# Side-chain swaps in a nanobody directed at an exonuclease

The target was an exonuclease, or possibly one domain of it: MIFTNSITGVNVYDMEQGSDDWKLHRLGVVTASRAHDIIKTGKAKGSYSESRKAYMLELIAQVCTGLVPDSASFKQAEWGHENEPLAREAYEALEFVSVNQCGLIYSDESMRCAISPDGIMEDRGLEIKNPFTSQVHIATLLDGKIKPEYVTQCQYSLWVTGLDRWDFASFDWRMRGRPENRLVVIPQYRDEEVMARFDEEIPKFCAEMDEALERLGFKFGQQWERI

The starting nanobody, numbered sequentially rather than by an antibody scheme: EVQLVESGGGLVQPGGSLRLSCAASGFSLRNFVMSWVRQAPGKGLEWVATISRRGSSTDYVDSVQGRFTISRDNAKKSLYLQMNSLRAEDTAVYYCARVVLNFVTNRFKITKRGQGTLVTVSS

Modelled complex:
Amino acid sequence: MIFTNSITGVNVYDMEQGSDDWKLHRLGVVTASRAHDIIKTGKAKGSYSESRKAYMLELIAQVCTGLVPDSASFKQAEWGHENEPLAREAYEALEFVSVNQCGLIYSDESMRCAISPDGIMEDRGLEIKNPFTSQVHIATLLDGKIKPEYVTQCQYSLWVTGLDRWDFASFDWRMRGRPENRLVVIPQYRDEEVMARFDEEIPKFCAEMDEALERLGFKFGQQWERI
Amino acid sequence: EVQLVESGGGLVQPGGSLRLSCAASGFSLRNFVMSWVRQAPGKGLEWVATISRRGSSTDYVDSVQGRFTISRDNAKKSLYLQMNSLRAEDTAVYYCARVVLNFVTNRFKITKRGQGTLVTVSS
Repeated sequence: MIFTNSITGVNVYDMEQGSDDWKLHRLGVVTASRAHDIIKTGKAKGSYSESRKAYMLELIAQVCTGLVPDSASFKQAEWGHENEPLAREAYEALEFVSVNQCGLIYSDESMRCAISPDGIMEDRGLEIKNPFTSQVHIATLLDGKIKPEYVTQCQYSLWVTGLDRWDFASFDWRMRGRPENRLVVIPQYRDEEVMARFDEEIPKFCAEMDEALERLGFKFGQQWERI
Repeated sequence: EVQLVESGGGLVQPGGSLRLSCAASGFSLRNFVMSWVRQAPGKGLEWVATISRRGSSTDYVDSVQGRFTISRDNAKKSLYLQMNSLRAEDTAVYYCARVVLNFVTNRFKITKRGQGTLVTVSS
């Protein structure tokens, strides 16, 4: 794990998530929210999903242009950001821990893979979801239901950090009655089959991206160089 | 099952060389920072060397700097320690260790180690 971008010289661990610097240092980098697009299979046996190619083209564009993607302000994204501090406080109270905040962690010196955890602790990380629709939170409370892409996010974060545990937390302050219904925590543990898939598929994805970049006259890292 | 198996220990004269090997199985070696640690008779564990996931960065305890070289082959799931200019004080059981960063202390924690291989340096 690396906490400084070697091209910009900037400490990325201390960044505020959502800042312009944070967005800049994620350009062209594989992140947790899109990791499922890399390993998702297509309809044909042994094929890749169309979303894998779409994600690769997004990252290529970020390298070639050096531009932060338009961050569409969806209601769900705004809701998530507004409620994340409350969710973190509820998690700290439930688990009797202090949750450290950080900006960005690169997996290694290549800076090809990174995470932006919602919290980091001595022995585990934290992924917080504040669903815009309460039905999603209730499904997690009643049935332990987690969207498959969120499970993959936690597994990718374990892959980057080498930790054994990543807590998935769903939070909805709108839940009335018992306060404990506002937060549900479901621990995620390393799945070595998923780790092996990341070990195989992420390097392939990055190599294909580099081939495409070379054909266009670019290389990874140019997005951070001053023109 | 997660396993680390060390080999290549033995008896060697002062100034001699040994190459230790560690075979990893049951987990993705390239996903982990790896260390060598040692235990001299009657003493606690001493950190010897650490190598990054890709092998691009290495670090050593001062007493072995310039004499020992840590390396890895992720395709072969193997970790190595080349030990040159051996001294009597290098006599220890050497362990291959899988480590994870503790974010609170900023120190590596051993998550798995092997049974060790004995290195004896004497005339």

All structures and binding effects described here were predicted by a model, and none was observed in an experiment.

## 1. S28T

In the starting binder, S28 of CDR1 formed a hydrogen bond with target D199. Swapping it for threonine was predicted to be deleterious. The mutant could not be placed reliably on the target, so its contacts were unknown. Threonine retains the hydroxyl, which suggests that its added methyl group was hard to accommodate.

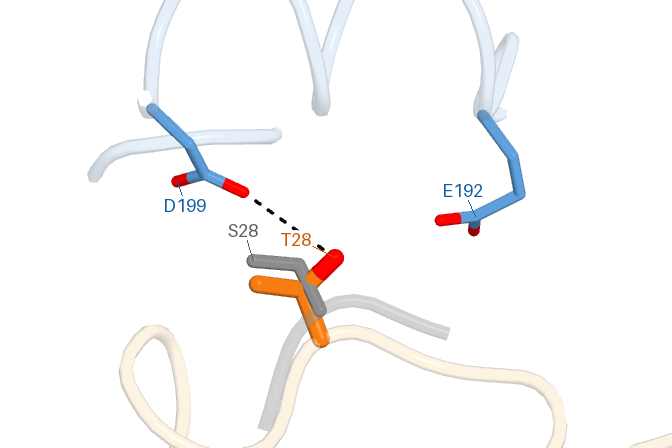
The S28T swap beside target E192 and D199, with the old side chain in gray, the new one in orange and target residues in blue. These views use one predicted model apiece and draw its polar contacts as dashes; the text counts only contacts that most of the models share.

## 2. S28Y

Tyrosine was tried in place of the same serine, the hydrogen-bond partner of target D199. The modelled interface deteriorated, and no dependable binding geometry emerged. A hydroxyl carried at the far end of an aromatic ring probably could not stand in for one held close to the backbone.

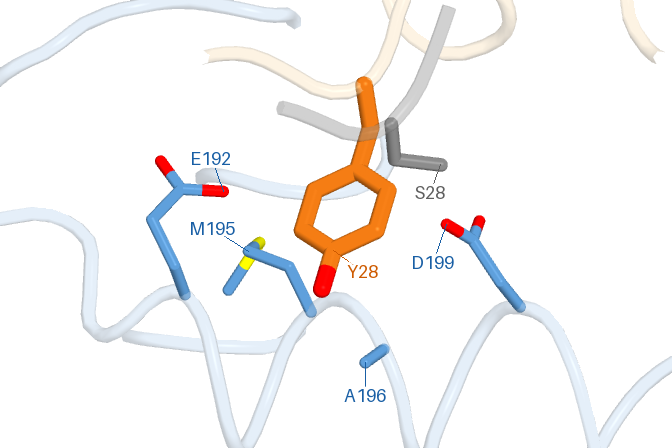
The S28Y swap with target E192, M195, A196 and D199.

## 3. F27H

Binder F27, also in CDR1, made only glancing contact with target E192. Its replacement by histidine was computed to be unfavorable, and the binder's position became uncertain. So slight a contact does not explain the result, although the phenylalanine may have supported the loop from within.

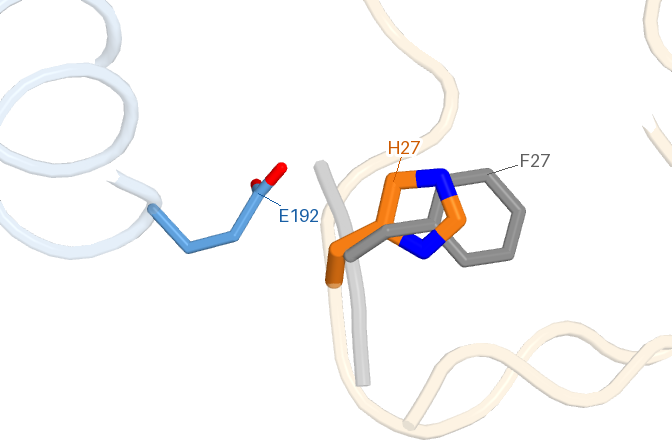
The F27H swap near target E192.

## 4. R53Y

In CDR2, binder R53 donated hydrogen bonds to the backbone of target S107 and V160. A swap to tyrosine brought a large predicted loss, and the starting sequence remained the best design so far. The mutant had no trustworthy placement. Arginine can reach several carbonyl oxygens with its guanidinium group, an arrangement that a single phenolic hydroxyl was unlikely to reproduce.

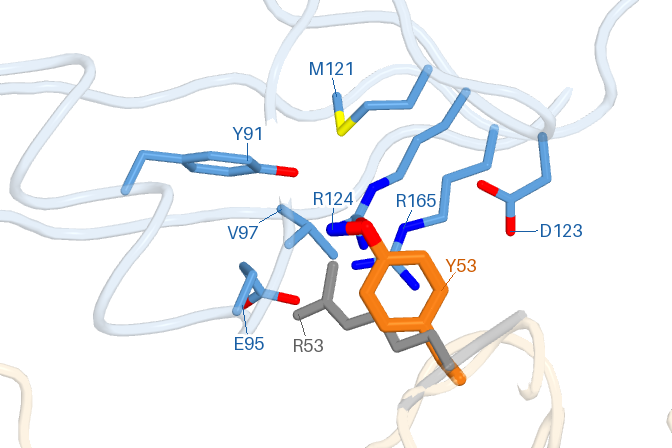
The R53Y swap, with the old binder laid onto the new pose, shown with target Y91, E95, V97, M121, D123, R124 and R165.

## 5. N31H

Binder N31 in CDR1 lay against target W159 and formed a hydrogen bond with it. Histidine at this position was favored by the calculation, and N31H was carried forward.

H31 kept both interactions with target W159 and added a hydrogen bond and close contact with target D199. The binder also shifted: its S52 and S57 met target I7, and its L101 met target N5. In exchange, binder R53 lost its bond to the target V160 backbone, binder R54 its packing against target D108, and binder S56 its bond to target E109. The imidazole ring plausibly helped by bridging an aromatic and an acidic residue, though its effect could not be separated from that of the shift.

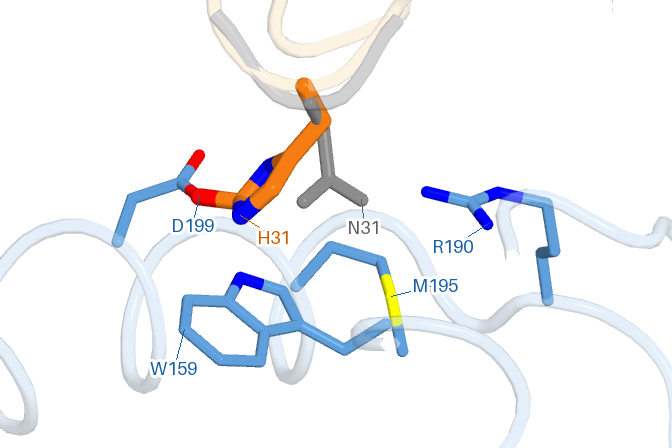
The N31H swap among target W159, R190, M195 and D199.

## 6. H31K

The newly installed H31, which linked target W159 and D199, was exchanged for lysine. Relative to the best design so far, the swap was predicted to be strongly deleterious, so histidine stayed. No reliable complex was obtained. Although lysine could in principle pair with an aspartate, the site appeared to need a compact, planar hydrogen-bonding group more than a positive charge on a flexible chain.

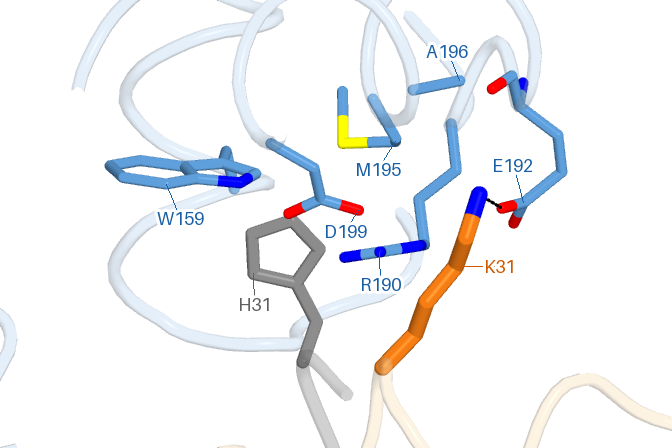
The H31K swap with target W159, R190, E192, M195, A196 and D199.

## 7. K109R

Binder K109 in CDR3 only brushed target D123. With arginine in its place, the modelled interface improved, and K109R joined N31H in the best design so far. R109 made a similarly faint contact, now with target E122, so the contacts did not account for the gain. A broader cationic group may simply have suited this acidic loop.

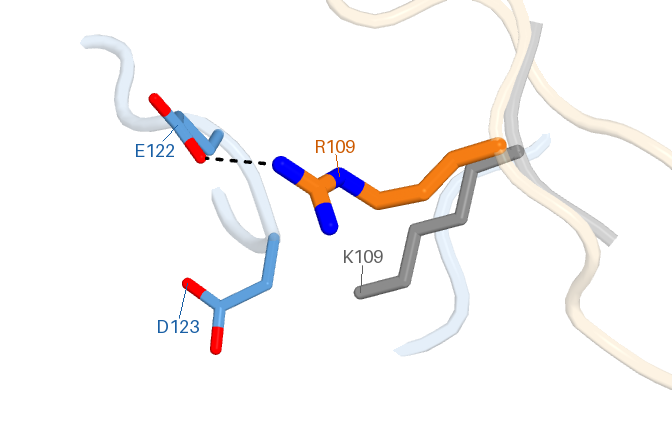
The K109R swap next to target E122 and D123.

## 8. L101D

Aspartate replaced binder L101, a CDR3 residue that rested against target F3, N5 and V10. The calculation strongly disfavored this mutant and gave it no well-defined position on the target. The likely cost was twofold: nonpolar packing was removed, and a carboxylate was brought to a largely hydrophobic patch that offered little compensation for shedding its water.

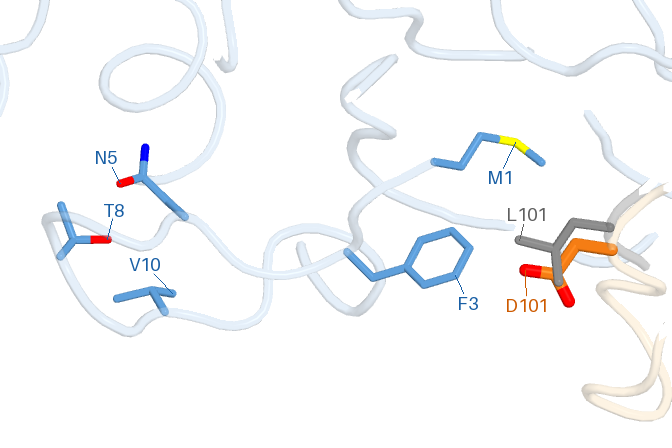
The L101D swap with target M1, F3, N5, T8 and V10.

## 9. S52L

Binder S52 in CDR2 sat against target I7. Enlarging it to leucine produced a predicted loss. L52 merely grazed target M1 and F3, while binder V33 parted from target I7, binder L101 left target F3, and binder R54 lost a salt bridge to target E109. Binder R53 and S56 regained their hydrogen bonds to target V160 and E109, respectively. The larger side chain seemed to disturb the fit around the target's isoleucine, despite its matching nonpolar character.

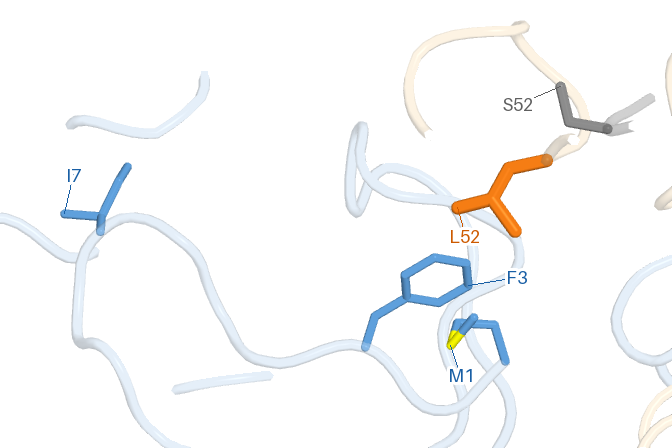
The S52L swap with target M1, F3 and I7.

## 10. S52M

The same serine, still in contact with target I7 in the best design so far, was changed to methionine. This was computed to be highly unfavorable. M52 found no persistent partner on the target, and binder V33 again lost target I7. Since neither a branched nor a flexible hydrophobic chain kept that contact, the position probably had room only for a small residue.

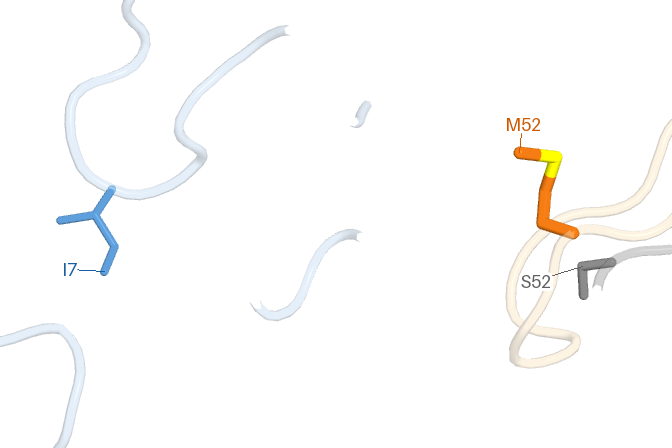
The S52M swap beside target I7.

## 11. F108Y

Binder F108 in CDR3 leaned on target I7 and T8, and the swap to tyrosine added just a hydroxyl to its ring. The modelled interface deteriorated sharply.

Y108 held no stable contact with the target. Binder V33 and S52 both lost target I7, and binder H31 no longer packed against target D199. A hydrogen bond from binder R53 to the target V160 backbone and a contact between binder F103 and target F3 did not make up the difference. The hydroxyl may have been too bulky or too polar for the space the ring had occupied.

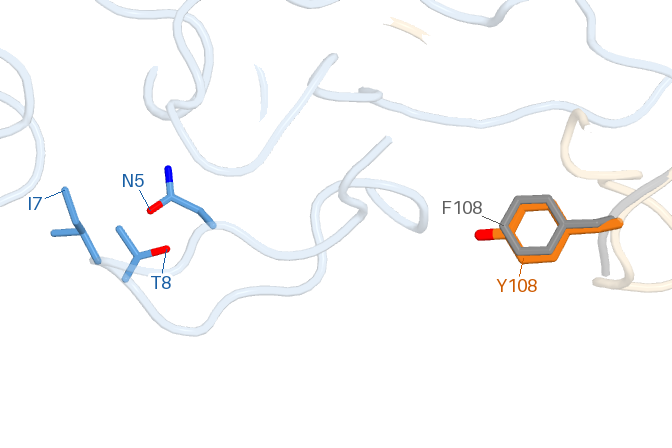
The F108Y swap with target N5, I7 and T8.

## 12. S28A

Alanine removed the hydroxyl through which binder S28 bonded to target D199. A large predicted loss followed. A28 had only marginal contact with target E192, and other links disappeared: binder F32 with target R190, binder V33 with target I7, and the salt bridge from binder R54 to target E109. The serine's hydrogen bond may therefore have helped to position the binder well beyond its own site.

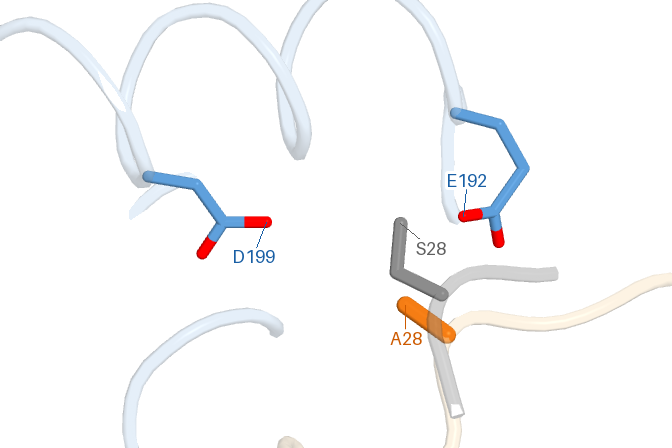
The S28A swap near target E192 and D199.

## 13. R30H

In the best design so far, R30 of CDR1 was only lightly in touch with target D199. Histidine here was predicted to be roughly neutral, and arginine was retained. H30 pressed against target D199 and formed a hydrogen bond with it, but the salt bridge between binder R54 and target E109 was lost. The local gain and the distant loss may have cancelled.

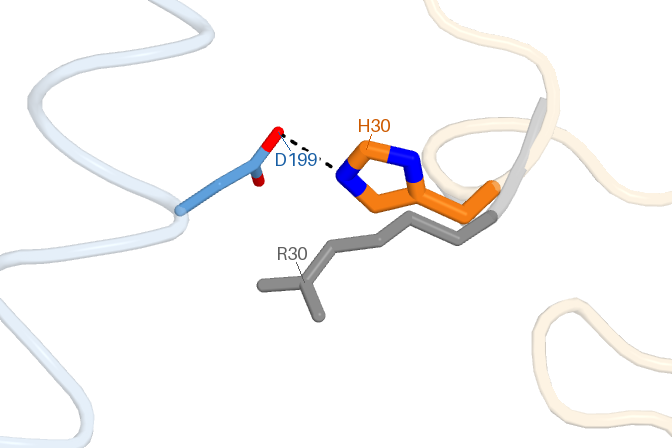
The R30H swap beside target D199.

## 14. S28N

Binder S28, with its hydrogen bond to target D199, was swapped for another polar residue, asparagine. The change was computed to be markedly unfavorable.

N28 still bonded to target D199, yet binder V33 and S52 lost target I7, and binder L101 lost target N5. Binder R53, S56 and F103 gained interactions with target V160, E109 and F3, respectively. Making the same bond with a longer side chain probably displaced the binder. Together, the threonine, tyrosine, alanine and asparagine mutants suggested that both the hydroxyl and the small size of serine mattered.

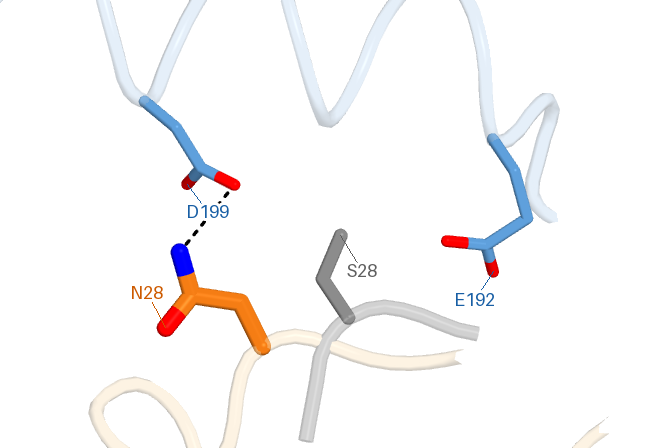
The S28N swap with target E192 and D199.

## 15. V100T

Binder V100 in CDR3 nestled against target G162 and L163. Threonine, which has nearly the same shape with a hydroxyl in place of one methyl, was predicted to be beneficial, and V100T was kept.

T100 touched target L163 but no longer G162. Elsewhere, binder H31 gained a hydrogen bond to target E192, binder T50 reached target I7, and binder F103 reached target V12. Binder H31 gave up its packing against target D199, binder R53 its bond to the target S107 backbone, and binder R54 its salt bridge to target E109. No hydrogen bond from the new hydroxyl to the target was seen, so the benefit may have come indirectly, from a resettling of the interface.

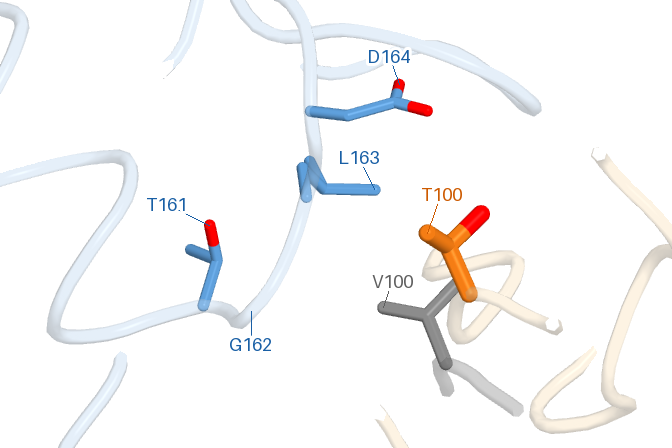
The V100T swap with target T161, G162, L163 and D164.

## 16. F108L

Leucine took the place of binder F108, whose ring contacted target I7 and T8. The mutant was heavily disfavored by the calculation and was not adopted. L108 kept target I7 but lost T8, binder S57 left target I7, and binder H31 lost its bond to target E192. Binder V33, R53 and R54 picked up interactions with target T8, S107 and D108, respectively. Taken with F108Y, this suggested that the site called for a flat, wholly nonpolar ring spanning both target residues.

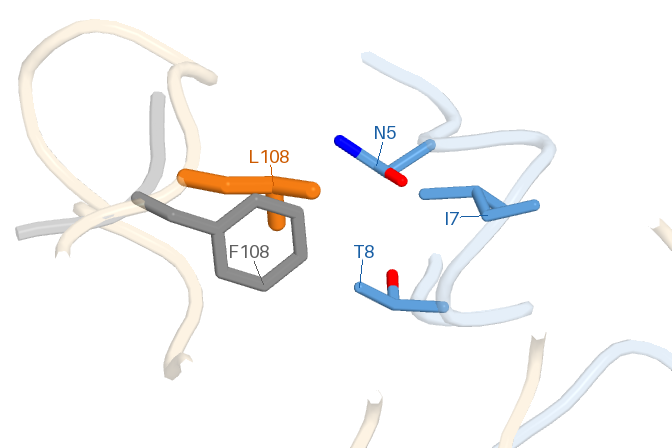
The F108L swap with target N5, I7 and T8.

## The resulting design and the target's preferences

The best design overall carried N31H/V100T/K109R. It showed a large predicted gain over the start, and its interface was modelled with confidence.

Its sequence: EVQLVESGGGLVQPGGSLRLSCAASGFSLRHFVMSWVRQAPGKGLEWVATISRRGSSTDYVDSVQGRFTISRDNAKKSLYLQMNSLRAEDTAVYYCARVTLNFVTNRFRITKRGQGTLVTVSS

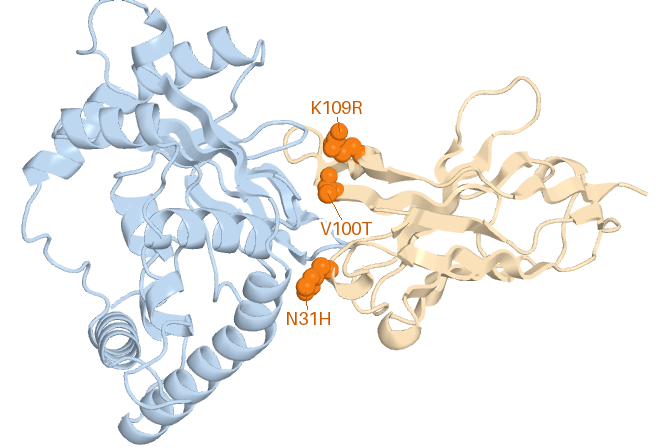
The whole final complex, with the target in pale blue, the binder in pale orange and the N31H/V100T/K109R side chains as orange spheres.

The predictions favored a largely nonpolar grip by CDR3. Binder F103 lay among target V10, V12, I105, I120, T161 and L163, although no swap tested it. Leucine was preferred to aspartate at binder position 101, and threonine to valine at 100. Target I7 was surrounded by binder V33, T50, S52, S57 and F108, with a small residue favored at 52 and phenylalanine at 108.

The target's acidic residues were met by polar and cationic groups. The calculation favored serine at binder position 28 and histidine at 31; in the final model both bonded to target E192, and the histidine also to target D199. Binder R30 and R98 formed salt bridges with target D199 and D164, respectively, though histidine had served about equally at 30. Arginine was preferred to lysine at binder position 109, beside target D123.

The predictions argued against bulk at binder position 52, any tested departure from serine at 28 or phenylalanine at 108, lysine at 31 and a carboxylate at 101. F27H and R53Y were also disfavored, though tested only in the starting design. Overall, they favored modest swaps that preserved the close fit around target I7 while keeping compact hydrogen-bonding groups against target E192 and D199.